The target was the Replication factor A C-terminal domain-containing protein from Dioscorea zingiberensis.

Target sequence: MAALKQPWTTLCTIMAADTSNLTYRVCSLCDRTLPDSPSDSPCPSCIHRTSSPGSHRRFRLLLSIATTDRALIVVCFDRAARVLFGCSADEFLQLDPSSALKVGQMMVGEICRITLKPPTNGNAQHLRVVSIEPLRSEFLPVITRLRTISETGTS

Starting minibinder: RFSKREELLEIRQIALNVFKFIMSSSSKEFYKFGSKFGFKDSNFKKFIEYLLRVVIRKFEEYLEKQE

Here is the predicted structure of the unmutated complex.
Amino acid sequence: MAALKQPWTTLCTIMAADTSNLTYRVCSLCDRTLPDSPSDSPCPSCIHRTSSPGSHRRFRLLLSIATTDRALIVVCFDRAARVLFGCSADEFLQLDPSSALKVGQMMVGEICRITLKPPTNGNAQHLRVVSIEPLRSEFLPVITRLRTISETGTS
Amino acid sequence: RFSKREELLEIRQIALNVFKFIMSSSSKEFYKFGSKFGFKDSNFKKFIEYLLRVVIRKFEEYLEKQE
Repeated sequence: MAALKQPWTTLCTIMAADTSNLTYRVCSLCDRTLPDSPSDSPCPSCIHRTSSPGSHRRFRLLLSIATTDRALIVVCFDRAARVLFGCSADEFLQLDPSSALKVGQMMVGEICRITLKPPTNGNAQHLRVVSIEPLRSEFLPVITRLRTISETGTS
Repeated sequence: RFSKREELLEIRQIALNVFKFIMSSSSKEFYKFGSKFGFKDSNFKKFIEYLLRVVIRKFEEYLEKQE
């Protein structure tokens, strides 16, 4: 009997975060993914509109995690990533667009309850994070940590 | 569902799995891992030290507060 594509929940820790492609651009009118470069390229689906389409950014965060018996690479899209960041992708980029590597290091060692699901697209490579819940009482979302560093000049 | 004891045992097992992954992987595998996630090149030892130090500290803090 083949298993259905059902979400499952497990405990994990974050070993690393891939910050190289942390955000991506979407059309604000139709929500299609747009090329990152050129950053002002119009949405192909909206090119017939009379005004230039706006765009905004969403999170796409890759994590290497360890569970009780394995290491996995998983992808957090915008909703799950917002739990860790405490903000939208646009808000994060307004603070310091060069902070993505430092931010990934902030997540290392967090103990989380994570719910995972196989990708719905057969071409996708990574399990999708349905939800993630940091368990340590000392956990602070990334935006909160960055605001504290900015105010005090310490990490 | 999970008893507190079972959850704490799982968390200890996760810490052991992090250690097992690092110790059983060749330095080349950890170099590739670090490079993929933003750690570069000749700083492989620093990457391992950071990972172990942070995981140990956060896990010890968590386990201490649960007991």

Every structure and binding outcome here was computed, and none was measured.

## Step 1: E10Q+F37M

E10Q+F37M came out ahead of the starting design in predicted binding and became the incumbent. On helix 1, Q10 kept the glutamate's packing against target L11 and T68, without the charge. On helix 2, the more flexible M37 still touched target A16 but exchanged A17, D18 and S64 for G104 and Q105. Binder F33 picked up A17 and D18, so the two side chains may have shared this surface more comfortably.

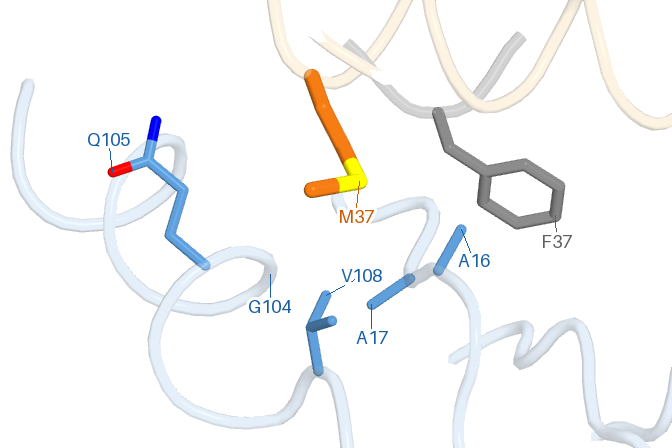
F37M near target A16, A17, G104 and Q105, with the old binder laid onto the new pose, the old side chain gray, the new one orange and target residues blue. Only one of the repeated predictions is pictured each time, with dashes for its possible hydrogen bonds; a bond that most other predictions lack is treated as absent in the text.

## Step 2: F2M+K36E+F39V

Once F2M+K36E+F39V was made, the predicted interaction was badly undermined. M2 reached target L11, but E36 gave up the lysine's packing on target D18, and V39 lost a faint contact with target Q105. Putting an acid near D18 may have hurt, as may shrinking loop residue 39.

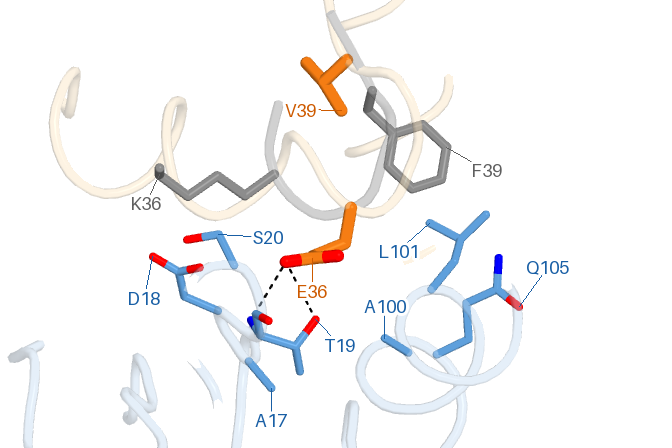
K36E and F39V near target D18, T19, S20, L101 and Q105.

## Step 3: Q10R+F33Y+Y62R

Think of Q10R+F33Y+Y62R as a major downgrade to predicted binding. The variant could not be placed reliably, leaving only the old contacts to reason from. F33 had covered target A16 to D18, L63, S64 and I73, where a hydroxyl might be awkward to bury. Y62, on helix 3, had lain against target I111, L135 and R136, where arginine could meet a like charge.

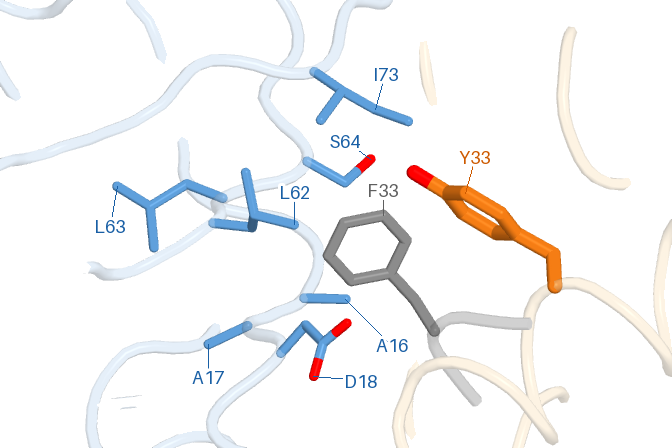
F33Y near target A16 to D18, S64 and I73, with the variant laid onto the earlier pose.

## Step 4: G34Q+F39V

According to the model, G34Q+F39V decreased binding. Neither new side chain held a steady contact, while binder F30 left target M15 and binder M37 left target G104 and Q105. The damage looked indirect, perhaps a change in how helix 2 sat.

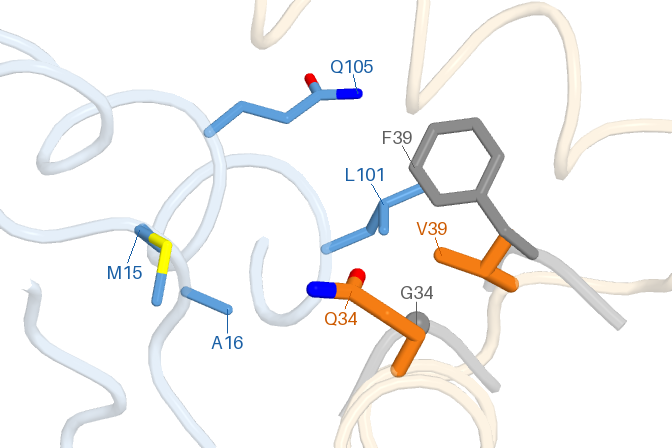
F39V and G34Q near target M15, A16, L101 and Q105.

## Step 5: Q13G+G34Q

What Q13G+G34Q did, basically, was reduce predicted binding. Glycine removed most of position 13's packing on target T68, and Q34 only grazed target M15 and A16. Binder N17 moved a hydrogen bond from the backbone of target T68 to that of R70. G34Q had now featured in two setbacks, which made it a suspect.

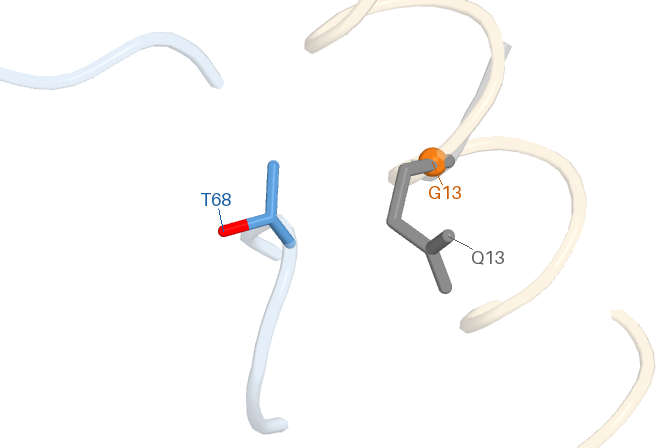
Q13G beside target T68.

## Step 6: F33L+F47V+L51F+E61A

Relative to the incumbent, F33L+F47V+L51F+E61A gave a far poorer predicted binder. L33 kept only target A16 from the ring's broad footprint, V47 lost its light touch on target M15 and A16, and A61 gave up the salt bridge to target R136. F51 added target V108, evidently too little to compensate.

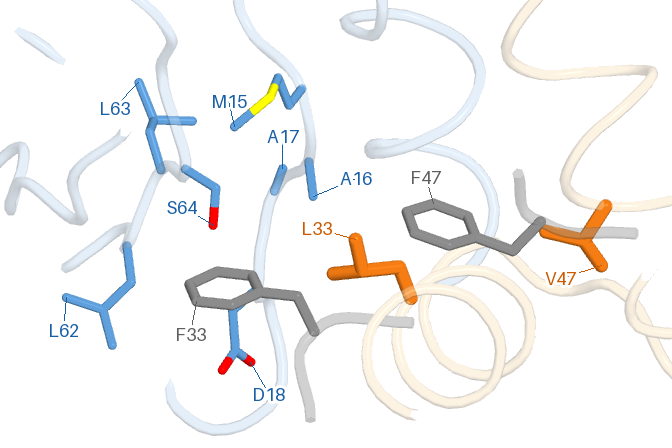
F33L and F47V near target M15 to D18 and L62 to S64.

## Step 7: E7I+I11L+L51V

E7I+I11L+L51V beat the incumbent in predicted binding and replaced it. Binder L11 packed on target L11 as well as I111, and V51, on helix 3, added target V108 to its M15 contact. I7 lost both the salt bridge to target R113 and the packing on target L11. A better hydrophobic fit elsewhere plausibly outweighed that loss.

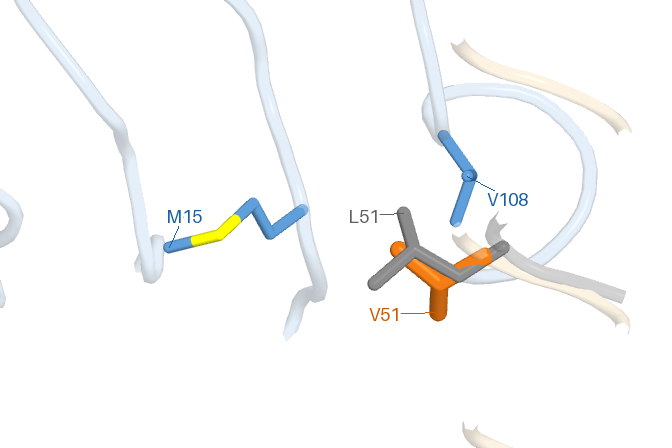
L51V beside target M15 and V108.

## Step 8: I14F+Y50H

With I14F+Y50H in place, the predicted interaction was severely weakened, and no dependable pose emerged. Binder I14 had nestled between target L11 to T13 and A66 to T68, a site that may be too tight for a ring. Y50 had packed on target Q105 and V108 and hydrogen-bonded to the Q105 backbone, which a shorter histidine might not reach.

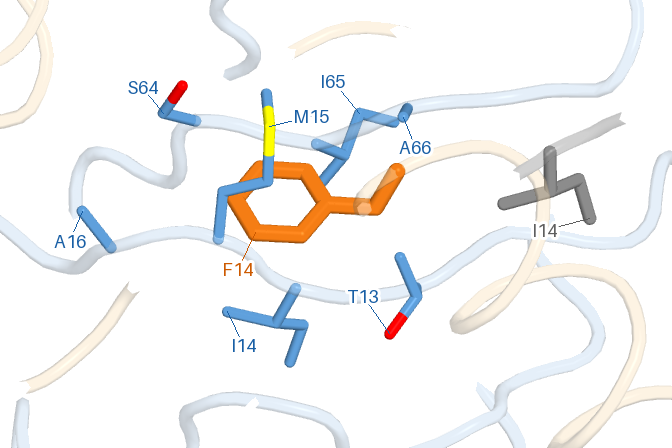
I14F near target T13, S64, I65 and A66, with the variant laid onto the earlier pose.

## Step 9: L11M+F21Q+F39L+V55I

L11M+F21Q+F39L+V55I amounted to a downgrade in predicted binding. Binder M11 lost target L11, and on the same helix the polar Q21 kept target A71 but lost M15. L39 still only brushed target Q105, while I55 settled onto target G109. The nonpolar contacts lost probably mattered more than that gain.

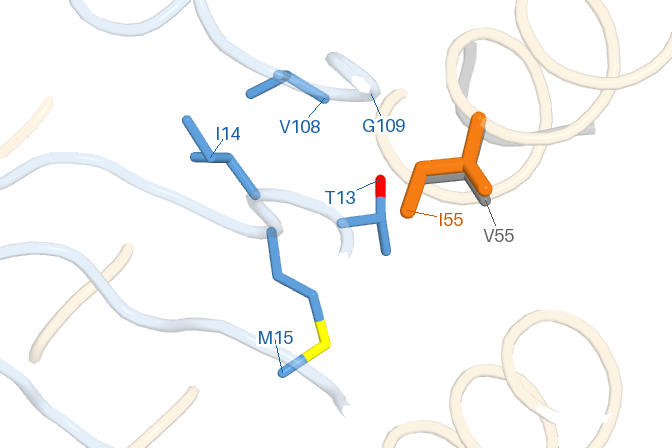
V55I near target T13, V108 and G109.

## Step 10: I14T+F30Y+M37N

In the model, I14T+F30Y+M37N sharply decreased binding. The smaller, polar T14 retained only target A66 from the isoleucine's many neighbours. Y30 hydrogen-bonded to the backbone of target M15, and N37 to that of A17, though N37 lost the methionine's packing. New hydrogen bonds seemed a poor exchange for close hydrophobic contact.

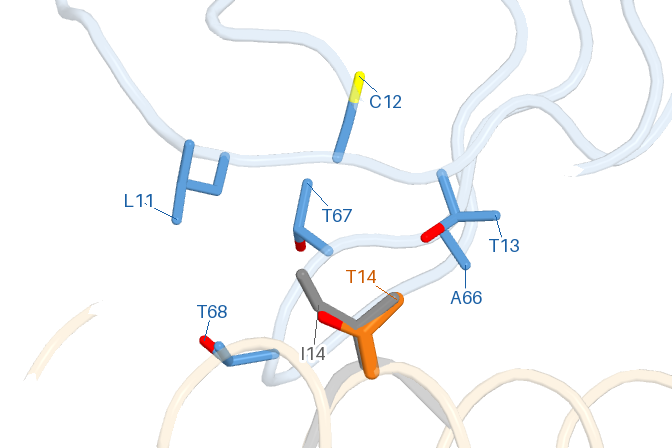
I14T among target L11 to T13 and A66 to T68.

## Step 11: Q13G+N17T+K36E+R57K

Q13G+N17T+K36E+R57K boosted predicted binding, and the variant became the incumbent. T17 kept the hydrogen bonds to the backbone of target T67 and T68 and added packing on A66 and R70, while G13 barely met that loop. E36 moved from target D18 and S20 to I73, and K57 no longer sat near the like charge of target R136. Binder F2 and I7 also settled onto target L11. Q13G and K36E had each appeared in an earlier setback, so their partners evidently mattered, but no single swap could take the credit.

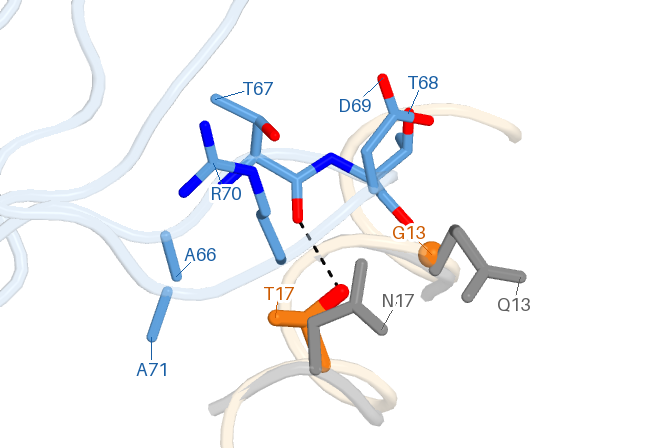
N17T and Q13G along target A66 to A71.

## Step 12: F2M+F21E

Against this incumbent, F2M+F21E made a much poorer predicted binder, with no trustworthy pose. F2, near the binder's N terminus, had covered target T9 to L11 and R113, and F21 had lain on target M15 and A71. Both rings were gone, and a carboxylate would be expected to suit the latter nonpolar patch badly.

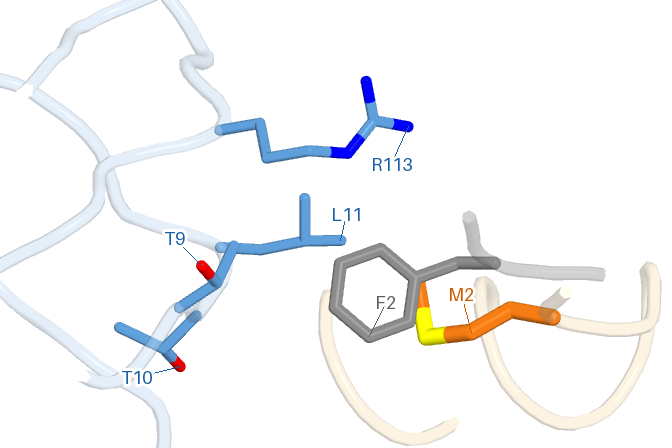
F2M near target T9, T10, L11 and R113.

## Step 13: I7D+F21Y+F59I+E61Q

I7D+F21Y+F59I+E61Q fell behind the incumbent in predicted binding. D7 left target L11, and binder F2 slipped off target T10 and L11. On helix 3, I59 held target I111 but lost T13. Y21 preserved the ring's contacts and Q61 gained a hydrogen bond to target R136, so the lost packing was the likelier cause.

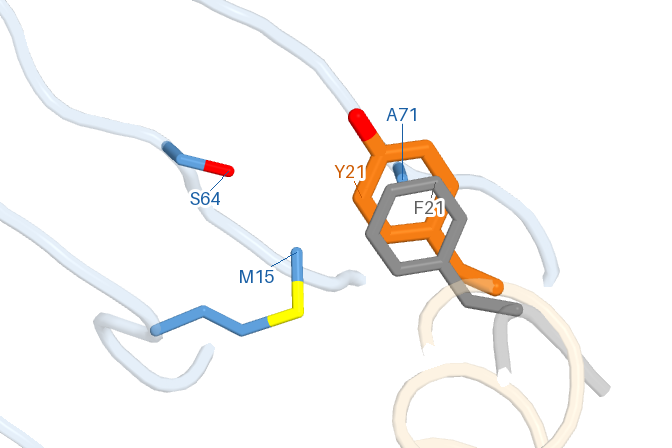
F21Y near target M15, S64 and A71.

## Step 14: F2Q+F21E

Once F2Q+F21E was introduced, the modelled interaction was greatly weakened. Q2 made no lasting contact, binder I7 left target L11, and binder Q10 lost its hydrogen bonds to target T10 and L11. E21 stayed against target M15 and A71, putting a charge on a greasy surface. Since F2 was replaced in both F21E variants, their effects could not be separated.

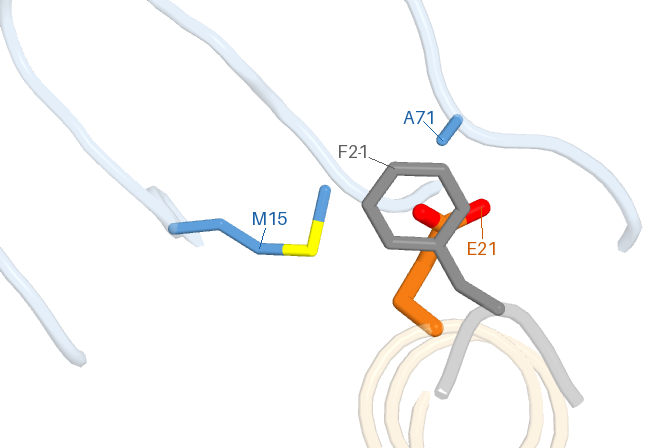
F21E beside target M15 and A71.

## Step 15: F21T+K65R

Think of F21T+K65R as a downgrade to predicted binding. T21 still touched target M15 and A71. At the end of helix 3, R65 kept the salt bridge to target E138 and added a hydrogen bond to S137. These contacts did not explain the decline, though threonine offered less nonpolar surface and binder Q10 again lost its hydrogen bonds.

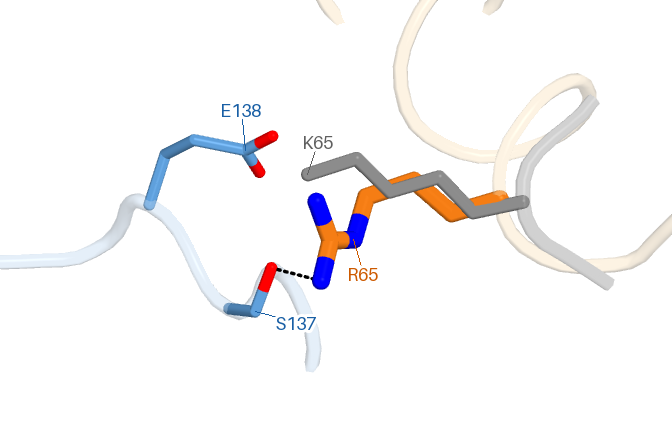
K65R beside target S137 and E138.

## Step 16: F33Y+F59L+Y62F

According to the model, F33Y+F59L+Y62F greatly decreased binding. F33 had by now been sitting among target M15, S64, A71, L72 and I73, whereas Y33 lay on A16 to D18, perhaps because its hydroxyl did not suit that largely nonpolar site. L59 lost target T13. F62 kept the tyrosine's contacts, making it the least suspicious swap.

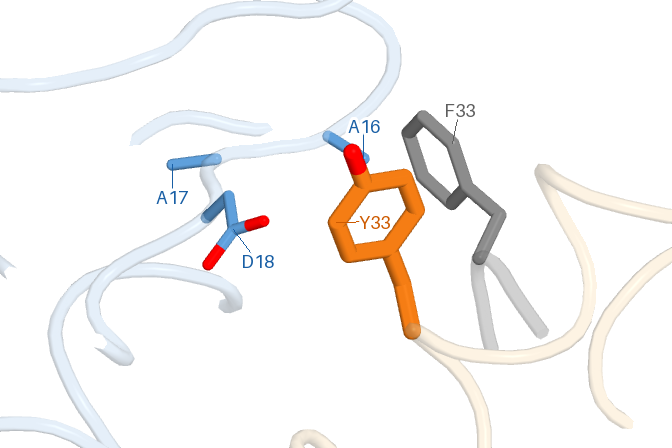
F33Y near target A16, A17 and D18, with the old binder laid onto the new pose.

## Step 17: G13E+F33L+V54E

What G13E+F33L+V54E did was reduce predicted binding. E13 regained packing on target T68, but L33 left the ring's site for target A16 and D18, and binder E36 ended up near the like charge of D18. On helix 3, E54 set a carboxylate against target V108, a poor chemical match.

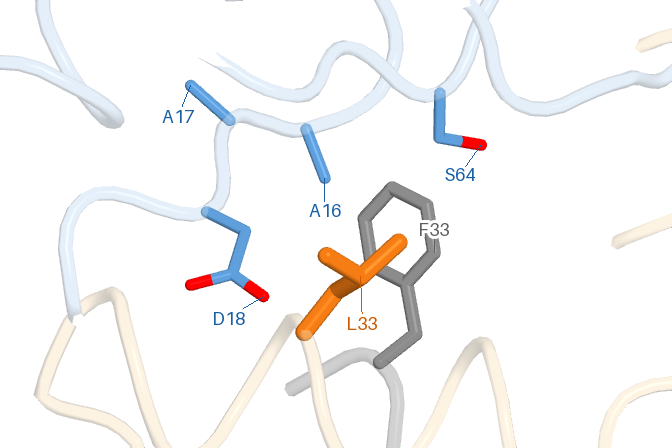
F33L near target A16 to D18 and S64, with the old binder laid onto the new pose.

## Step 18: F21I+M37F+F47Y+V51N

Relative to the incumbent, F21I+M37F+F47Y+V51N gave a far poorer predicted binder. I21 lost target A71, F37 kept the methionine's contacts except target I73, and Y47 lost the packing on target M15. N51 replaced its own M15 packing with hydrogen bonds to that residue's backbone and to target Q105. Thinner hydrophobic cover around M15 was a plausible cause.

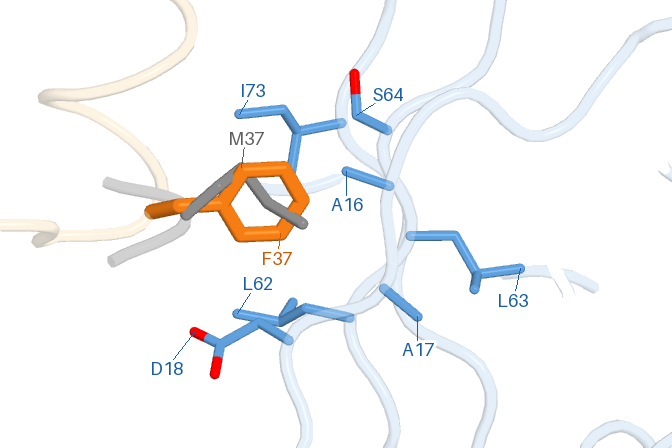
M37F near target A16 to D18, L63, S64 and I73.

## What the predictions favor

The best design came from step 11, with a confidently modelled interface and far better predicted binding than the start. It carried E7I+E10Q+I11L+Q13G+N17T+K36E+F37M+L51V+R57K.

Final minibinder: RFSKREILLQLRGIALTVFKFIMSSSSKEFYKFGSEMGFKDSNFKKFIEYVLRVVIKKFEEYLEKQE

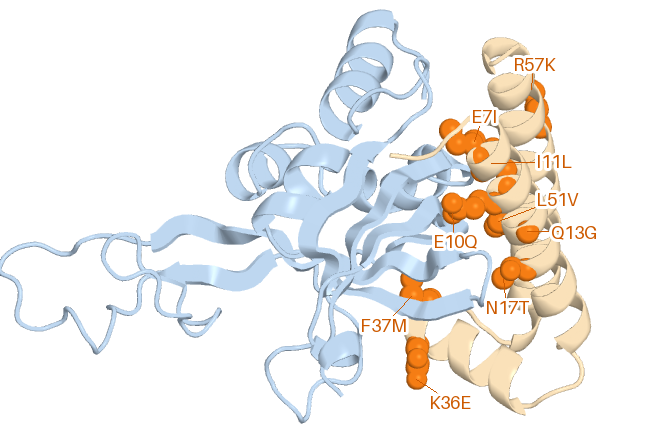
The whole final complex, with the target pale blue, the binder pale orange and side chains that differ from the start as orange spheres.

Because swaps always came in groups, each preference is an inference. The predictions favor hydrophobic cover around target M15, from phenylalanines at binder positions 21, 33 and 47 and a compact valine at 51, with a flexible M37 alongside and V54 on target V108. They also favor isoleucine at binder 14, between target L11 to T13 and A66 to T68. Binder F2 and I7 covered target L11, while binder L11, F59 and Y62 surrounded target I111.

Polar groups fitted at the margins: binder Q10 and T17 supplied hydrogen bonds, and K58 and K65 paired with target E110 and E138. The models argue against replacing binder F21 or F33, resizing I14, putting glutamine at 34, or placing acids on nonpolar patches, and against giving up packing to gain a hydrogen bond.